# Shaping a nanobody against a sigma-70 region 4 protein

An aspartate on one of the target's helices offers a negative charge beside a patch of leucine and phenylalanine side chains. This site belongs to the RNA polymerase sigma-70 region 4 domain-containing protein of Clostridium beijerinckii, and the binder is a nanobody (VHH). All structures and binding effects here are model predictions, so experiments might show something different.

Target sequence: MDYKDIFEQTKKDLKEFKTIIARLKTSKLTLEKDIFLSDEERNLLERKIKSDEIKLEKIKAALEFLDDTNLKIITSIFFERVTNKDMAAQLNVSKEFINRHKRESTERIADIMYGHLVGSNLNSSYLQD

Starting nanobody: EVQLVESGGGLVQPGGSLRLSCAASGFTFSIYYMSWVRQAPGKGLEWIGRITNFEILKYNPSLQSLVTISRDNSKNTLYLQMNSLRAEDTATYYCARNSQSQKKALDYWGQGTTVTVSS

Modelled complex:
């Protein structure tokens, strides 16, 4: 994978955060209430539940490294669907400020979640910090 | 009116564990970030950490291994779990609400609950 790949994957993960929470809730209800599940269907659902839980835990862990301003920008835009324009107005900053901080924060999250999948270029960048 | 009421403090032996609770009322708890702060006798305030409304955590690095913050939005309750307590963890522990304003970091505080770590 290259850096562009992990950046796009990270955006997808962030956009899906609340959907994953909702899917976990319905999946667990199905596991509890649906008496018609076959053993195979039950096993697949249990694996999906575990995979979704791990994904949420990884996203939350990566977000712990953001300062509060950038955390607010990321969660408002990706989780609550606030537009860049409305976020800029809310924080009394330019849209360019929001775009820069969103991009840089997403890059940091990508590095934390997926940086181990990128080649030697990531190591050179990391060593210069 | 905004109210934050801490409970669960008391006397505990070194190496022990304790869970503090903070009951919140008078505001929409589920949309606010919440913090824990402590003050040892004769010392200044020491920030412990905060939890967002999406349960994203940030801790004081010096305390991170000793504490766990959690919340239950359905019960309007914030929690602090403390483990491996030492004498220097003796303090009054405060629940506080993170401000949505840039003027203050924490805008409402509870009365505090006292934790004493002693043999």
């Amino acid at each position: 994978m290259d850096y562009k790949d992990i950046f796009e994957q990270t955006k997808k993960d962030l956009k899906e955060f609340k959907t994953i929470i909702a899917r976990l809730k319905t999946s667990k209800l199905t596991l509890e209430k649906d008496i018609f599940l076959s053993d195979e269907e039950r096993n697949l659902l249990e694996r999906k539940i575990k995979s979704d839980e791990i994904k949420l835990e990884k996203i939350k862990a990566a977000l712990e490294f953001l300062d509060d301003t950038n955390l607010k920008i990321i969660t408002s835009i990706f989780f609550e669907r606030v537009t860049n324009k409305d976020m800029a107005a809310q924080l009394n900053v330019s849209k360019e400020f929001i775009n820069r901080h969103k991009r840089e924060s997403t890059e940091r999250i990508a590095d934390i979640m997926y940086g181990h999948l990128v080649g030697s270029n990531l190591n050179s960048s990391y060593l210069q910090d | 009116e905004v109210q934050l009421v801490e409970s669960g403090g008391g006397l505990v032996q070194p190496g022990g564990s304790l869970r503090l609770s903070c009951a919140a009322s008078g505001f929409t708890f589920s949309i606010y970030y919440m913090s824990w702060v402590r003050q040892a006798p004769g010392k200044g305030l020491e920030w412990i950490g905060r939890i967002t409304n999406f349960e994203i955590l940030k801790y004081n690095p010096s305390l991170q291994s000793l504490v766990t913050i959690s919340r239950d939005n359905s019960k309007n309750t914030l929690y602090l779990q403390m483990n491996s307590l030492r004498a220097e963890d003796t303090a009054t522990y405060y629940c506080a609400r993170n401000s949505q304003s840039q003027k203050k970091a924490l805008d409402y505080w509870g009365q505090g609950t006292t934790v004493t770590v002693s043999s």

Numbering is sequential along each chain and follows no antibody scheme. Initially the binder relies on its CDR2 loop. Its Arg50 and Glu55 form salt bridges with target Asp68 and Lys60, respectively, while its Phe54 and Ile56 cover the nonpolar patch. Each variant is made from, and compared with, the current lead, the best design so far.

## The surface around target Leu71

Once Thr52 to Pro is introduced in CDR2, the predicted interaction weakens sharply. Threonine only grazes target Leu71, and the variant cannot be placed on the target with confidence. So small a contact hardly explains the loss; proline may instead distort the loop's backbone. Thr52 stays.

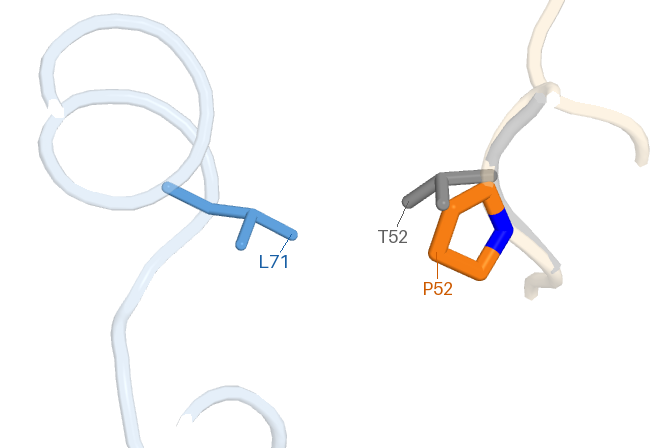
Thr52 to Pro near target Leu71, with the variant overlaid on the earlier pose, the old side chain gray, the new one orange and target residues blue. The close-ups each come from a single predicted structure, whose polar contacts are dashed; a bond that most other predictions lack is treated as absent in the text.

With Tyr33 to Trp in place in CDR1, predicted binding rises greatly. Tyrosine skims target Leu71, Lys72 and Thr75, whereas tryptophan rests against Asp68, Leu71 and Lys72. The larger ring system probably fills space along the helix that a single ring leaves open. This variant becomes the current lead.

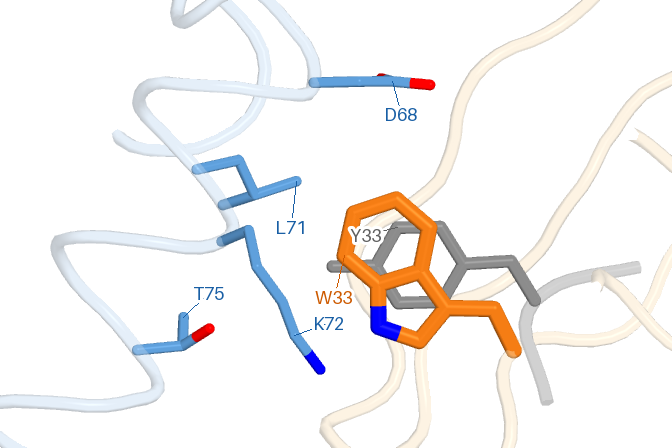
Tyr33 to Trp, with target Asp68, Leu71, Lys72 and Thr75.

## CDR3 opposite target Asp68 and Lys72

Against the target, the Lys103 to Pro variant is predicted to perform better than the current lead. Lysine has no lasting partner, but proline lies against target Asp68 and Lys72. Binder Gln100 also gains a hydrogen bond to target Lys72 and a backbone hydrogen bond to Gln90, and binder Lys104 meets target Asp68. Proline plausibly steadies CDR3 in a shape that fits the site. The replacement is kept.

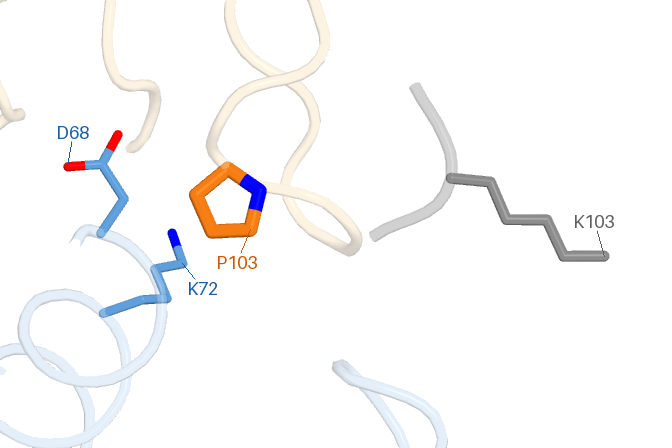
Lys103 to Pro beside target Asp68 and Lys72, with the old binder overlaid on the new pose.

For Pro103 to Arg, computed affinity declines from that of the current lead. Arginine finds no stable contact, and the interactions just gained by binder Gln100 and Lys104 disappear. Neither lysine nor arginine makes use of the target's nearby aspartate, suggesting that loop shape matters more here than positive charge. Pro103 remains.

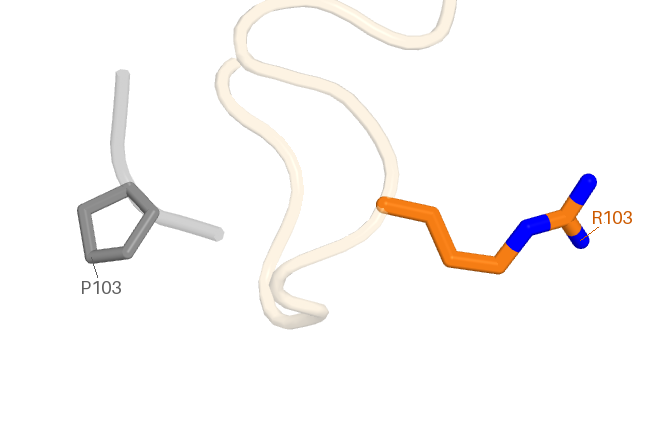
Pro103 to Arg, with the old binder overlaid on the new pose and no target residue near enough to draw.

## The rim near target Lys60 and Glu64

Replacing Glu55 with Gln in CDR2 keeps predicted affinity about the same. The starting salt bridge to target Lys60 is only a glancing contact in the current lead, and glutamine does likewise. The charge therefore seems dispensable, although the lead retains Glu55.

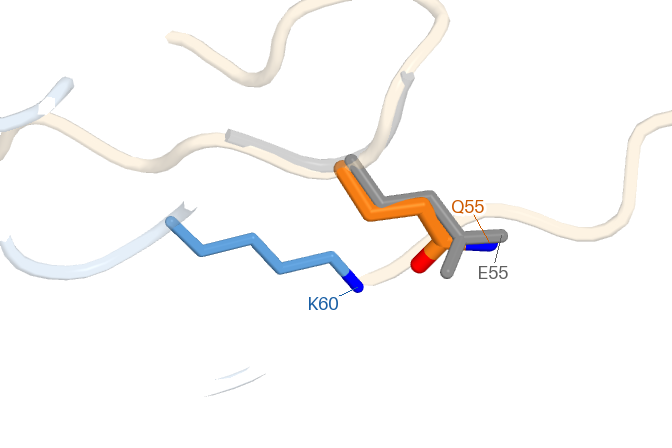
Glu55 to Gln, with target Lys60.

For Ile31 to Phe in CDR1 together with Leu57 to Ile in CDR2, modelled binding shows no clear movement. Neither side chain at binder position 31 holds a contact, and either one at 57 merely brushes target Glu64. A salt bridge that the lead makes from binder Lys58 to target Asp68 is lost without evident cost. Neither replacement is adopted.

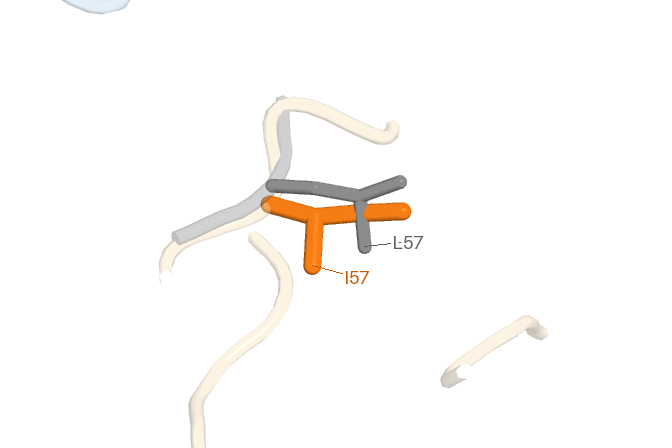
Leu57 to Ile, with no target residue near enough to draw.

## The patch around target Phe17 and Phe79

Once Phe54 to Asn in CDR2 and Ser101 to Ile in CDR3 are introduced, the predicted interaction becomes far weaker. Binder Phe54 nestles among target Phe17, Lys18, Thr75, Phe79 and Glu80. The variant docks differently, with its asparagine against target Glu57. Binder position 101 moves from the fringe of target Gln90 and Leu91 onto Phe79. Losing an aromatic anchor is a likely cause, though the paired replacements cannot be separated. Both are dropped.

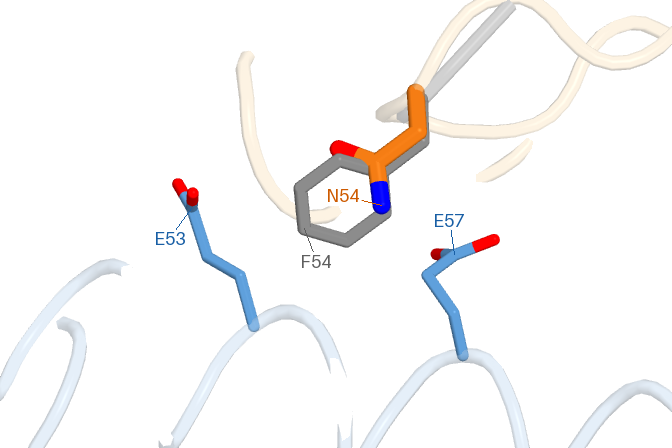
Phe54 to Asn with target Glu53 and Glu57, the old binder overlaid on the new pose.

With Phe54 to Leu and Leu57 to Tyr in place, predicted binding falls steeply. Of the ring's former target partners, leucine keeps only Phe79, while binder position 57 still just grazes target Glu64. This suggests that position 54 needs a broad ring as well as nonpolar character, although Tyr57 may share responsibility. The lead is unchanged.

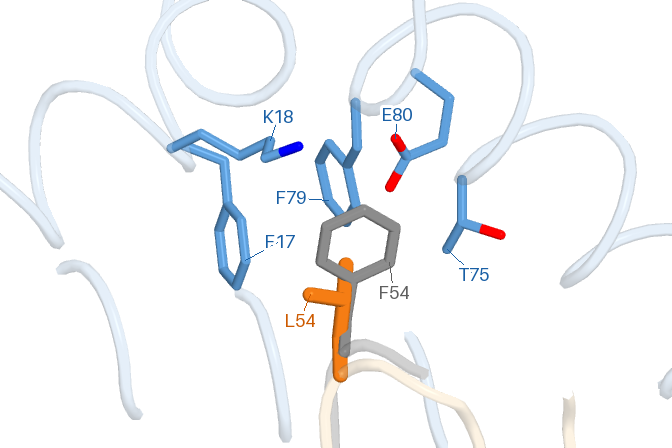
Phe54 to Leu, with target Phe17, Lys18, Thr75, Phe79 and Glu80.

The Ile56 to Trp variant is expected to perform far worse than the current lead. Isoleucine fits against target Leu63 and Leu71. Tryptophan keeps these and also reaches Phe17, Lys60 and Phe79, but binder Phe54 loses its hold on target Phe17 and Lys18. The bulky ring appears to crowd its CDR2 neighbor, so touching more of the target need not mean a better fit. Ile56 stays.

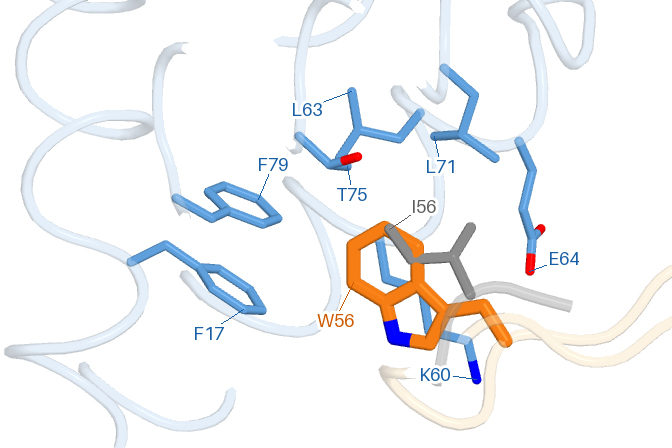
Ile56 to Trp, with target Phe17, Lys60, Leu63, Glu64, Leu71, Thr75 and Phe79.

For Phe54 to Tyr, computed affinity shows little departure from the current lead. The ring keeps target Phe17, Lys18, Phe79 and Glu80, gives up Thr75 and adds a hydrogen bond to Glu80. Binder Ile56 also picks up target Glu64. Preserved aromatic packing seems to be what counts, and the added bond brings no net gain. Phe54 is retained.

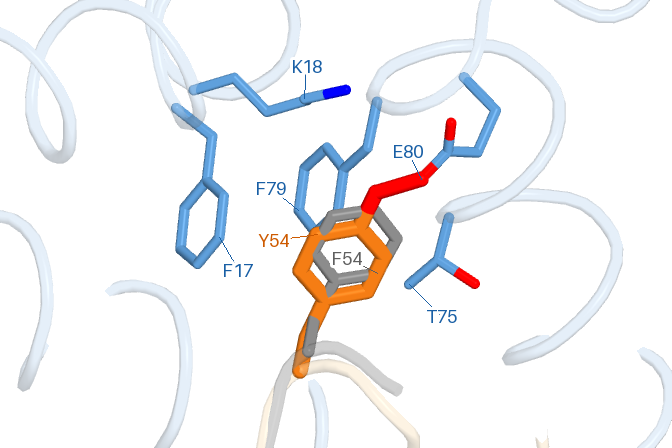
Phe54 to Tyr, with target Phe17, Lys18, Thr75, Phe79 and Glu80.

## The polar contacts of CDR2 and CDR3

Combining Asn53 to Leu with Gln100 to Tyr greatly lowers predicted affinity. In CDR2, leucine cannot reproduce the asparagine's hydrogen bond to target Glu80. In CDR3, the glutamine's bonds to target Lys72 and Gln90 give way to a backbone bond to Lys72. The binder also shifts, and its Phe54 parts from target Lys18. Either replacement could be responsible, and neither is kept.

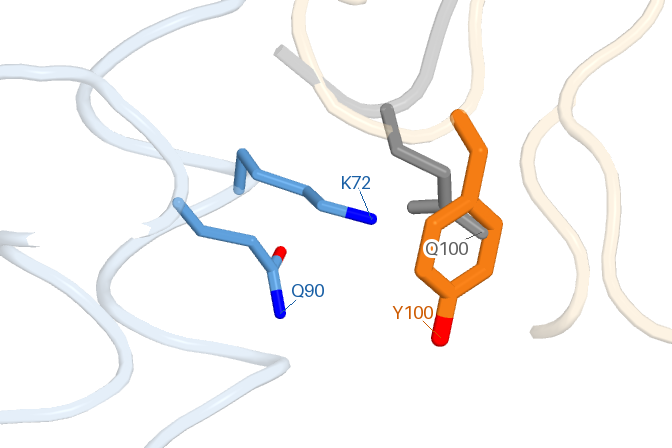
Gln100 to Tyr, with target Lys72 and Gln90.

For Gln100 to Asp together with Lys104 to Ser, predicted binding moves upward. Binder Asp100 keeps the backbone hydrogen bond to target Gln90 but loses the bond to Lys72. Binder Ser104 forms a hydrogen bond with target Asp68, where lysine simply leaned against it. A short hydroxyl side chain may suit that carboxylate well, but the gain belongs to the pair. Both enter the current lead.

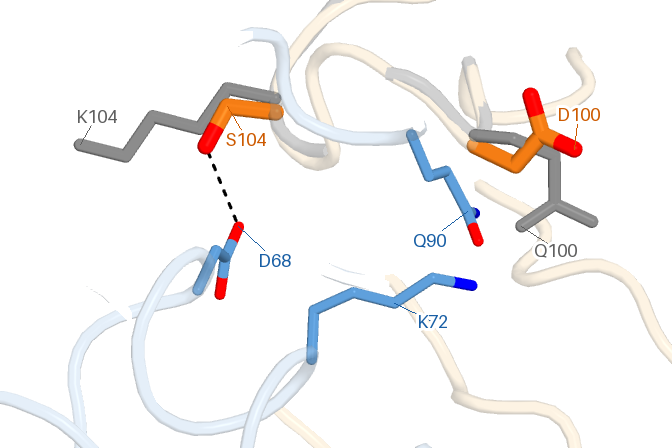
Gln100 to Asp and Lys104 to Ser, with target Asp68, Lys72 and Gln90.

## CDR1 and CDR2 along the target's Asp68 helix

Once Trp33 to Tyr is introduced, the modelled interaction weakens greatly. Tyrosine contacts target Leu71 and Lys72 and bonds to the Lys72 backbone, while binder Thr52 settles against that same leucine. However, target Asp68 loses the ring contact, its salt bridge with binder Lys58 and its hydrogen bond with binder Ser104. Tryptophan thus seems to support the surrounding polar network, and it stays.

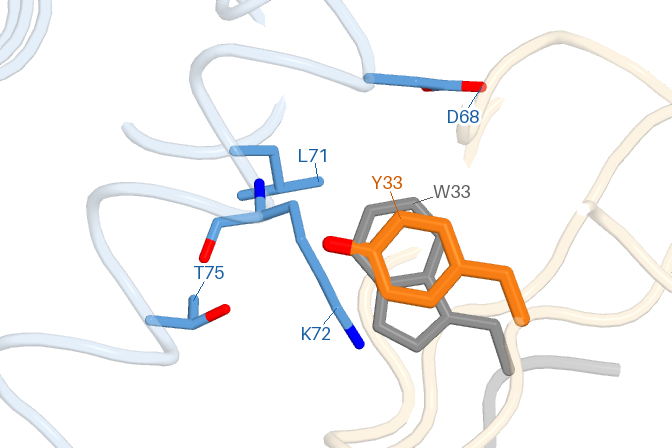
Trp33 to Tyr, with target Asp68, Leu71, Lys72 and Thr75.

With Trp33 to Phe and Ile56 to Leu in place, predicted binding falls far below the current lead's. Phenylalanine keeps the tryptophan's partners, while leucine trades target Leu71 for Lys60 and retains Leu63. Binder Ile31 gains a backbone hydrogen bond to target Lys72, but binder Asn53, Phe54 and Lys58 lose their links to target Glu80, Phe17 and Asp68, respectively. Even conservative replacements can apparently loosen a wide area, though their separate shares are unknown. Both are discarded.

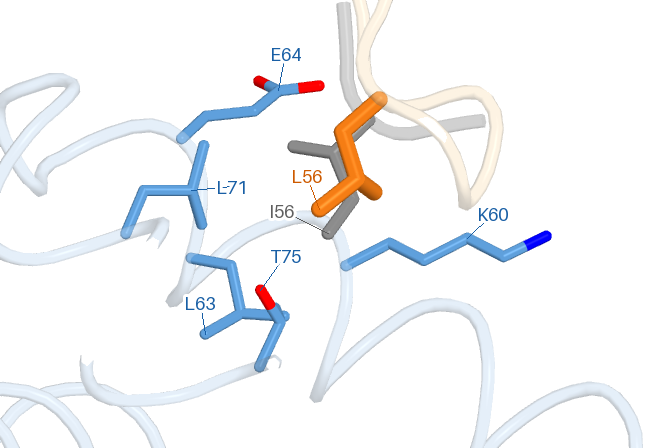
Ile56 to Leu, with target Lys60, Leu63, Glu64, Leu71 and Thr75.

The Lys58 to Gly variant is predicted to perform on par with the current lead. Glycine removes this CDR2 position's salt bridge to target Asp68. Binder Asn53 also loses its bond to target Glu80, while binder Thr52 gains contact with target Leu71. The bridge may be expendable because the aspartate has other partners. The lead keeps Lys58.

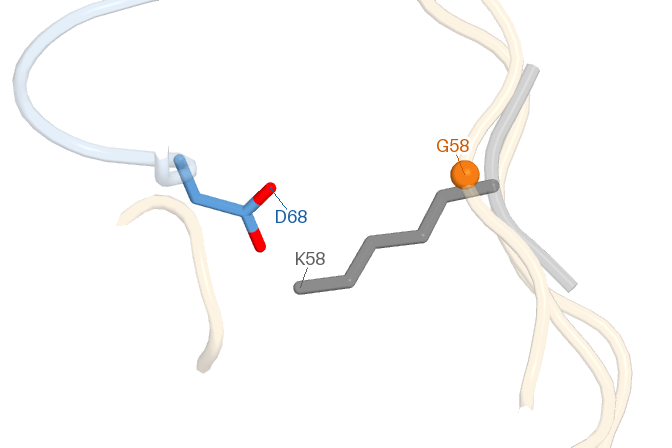
Lys58 to Gly, with target Asp68.

## The whole interface

The best design overall carries Tyr33 to Trp, Gln100 to Asp, Lys103 to Pro and Lys104 to Ser. It is predicted to bind far better than the starting nanobody, and its interface is modelled with confidence.

Final nanobody: EVQLVESGGGLVQPGGSLRLSCAASGFTFSIYWMSWVRQAPGKGLEWIGRITNFEILKYNPSLQSLVTISRDNSKNTLYLQMNSLRAEDTATYYCARNSDSQPSALDYWGQGTTVTVSS

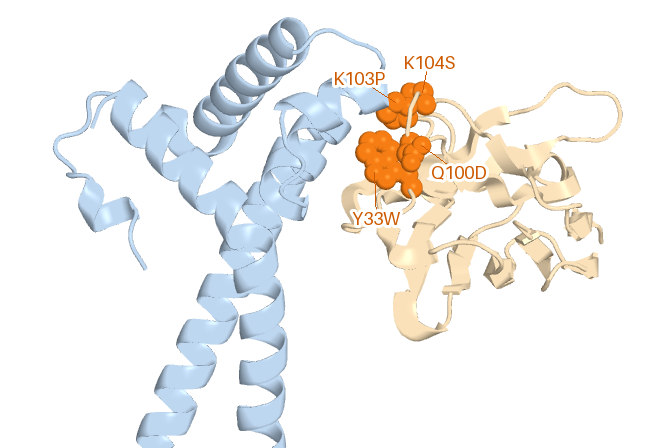
The final complex, with the target pale blue, the binder pale orange and side chains that differ from the start as orange spheres.

The predictions favor a closely fitted nonpolar core. Binder position 33 prefers tryptophan over target Asp68, Leu71 and Lys72. Position 54 takes phenylalanine or tyrosine against target Phe17 and Phe79, and position 56 suits isoleucine against target Leu63 and Leu71.

Around this core, they favor binder Pro103 and the pairing of Asp100 with Ser104. Binder Arg50, never varied, forms a salt bridge with target Asp68. Binder positions 31, 55, 57 and 58 appear to tolerate some change. The models argue against proline at binder position 52, a smaller ring at 33, tryptophan at 56, long basic side chains at 103 and, on the evidence of paired replacements, a nonaromatic residue at 54 or Leu53 combined with Tyr100.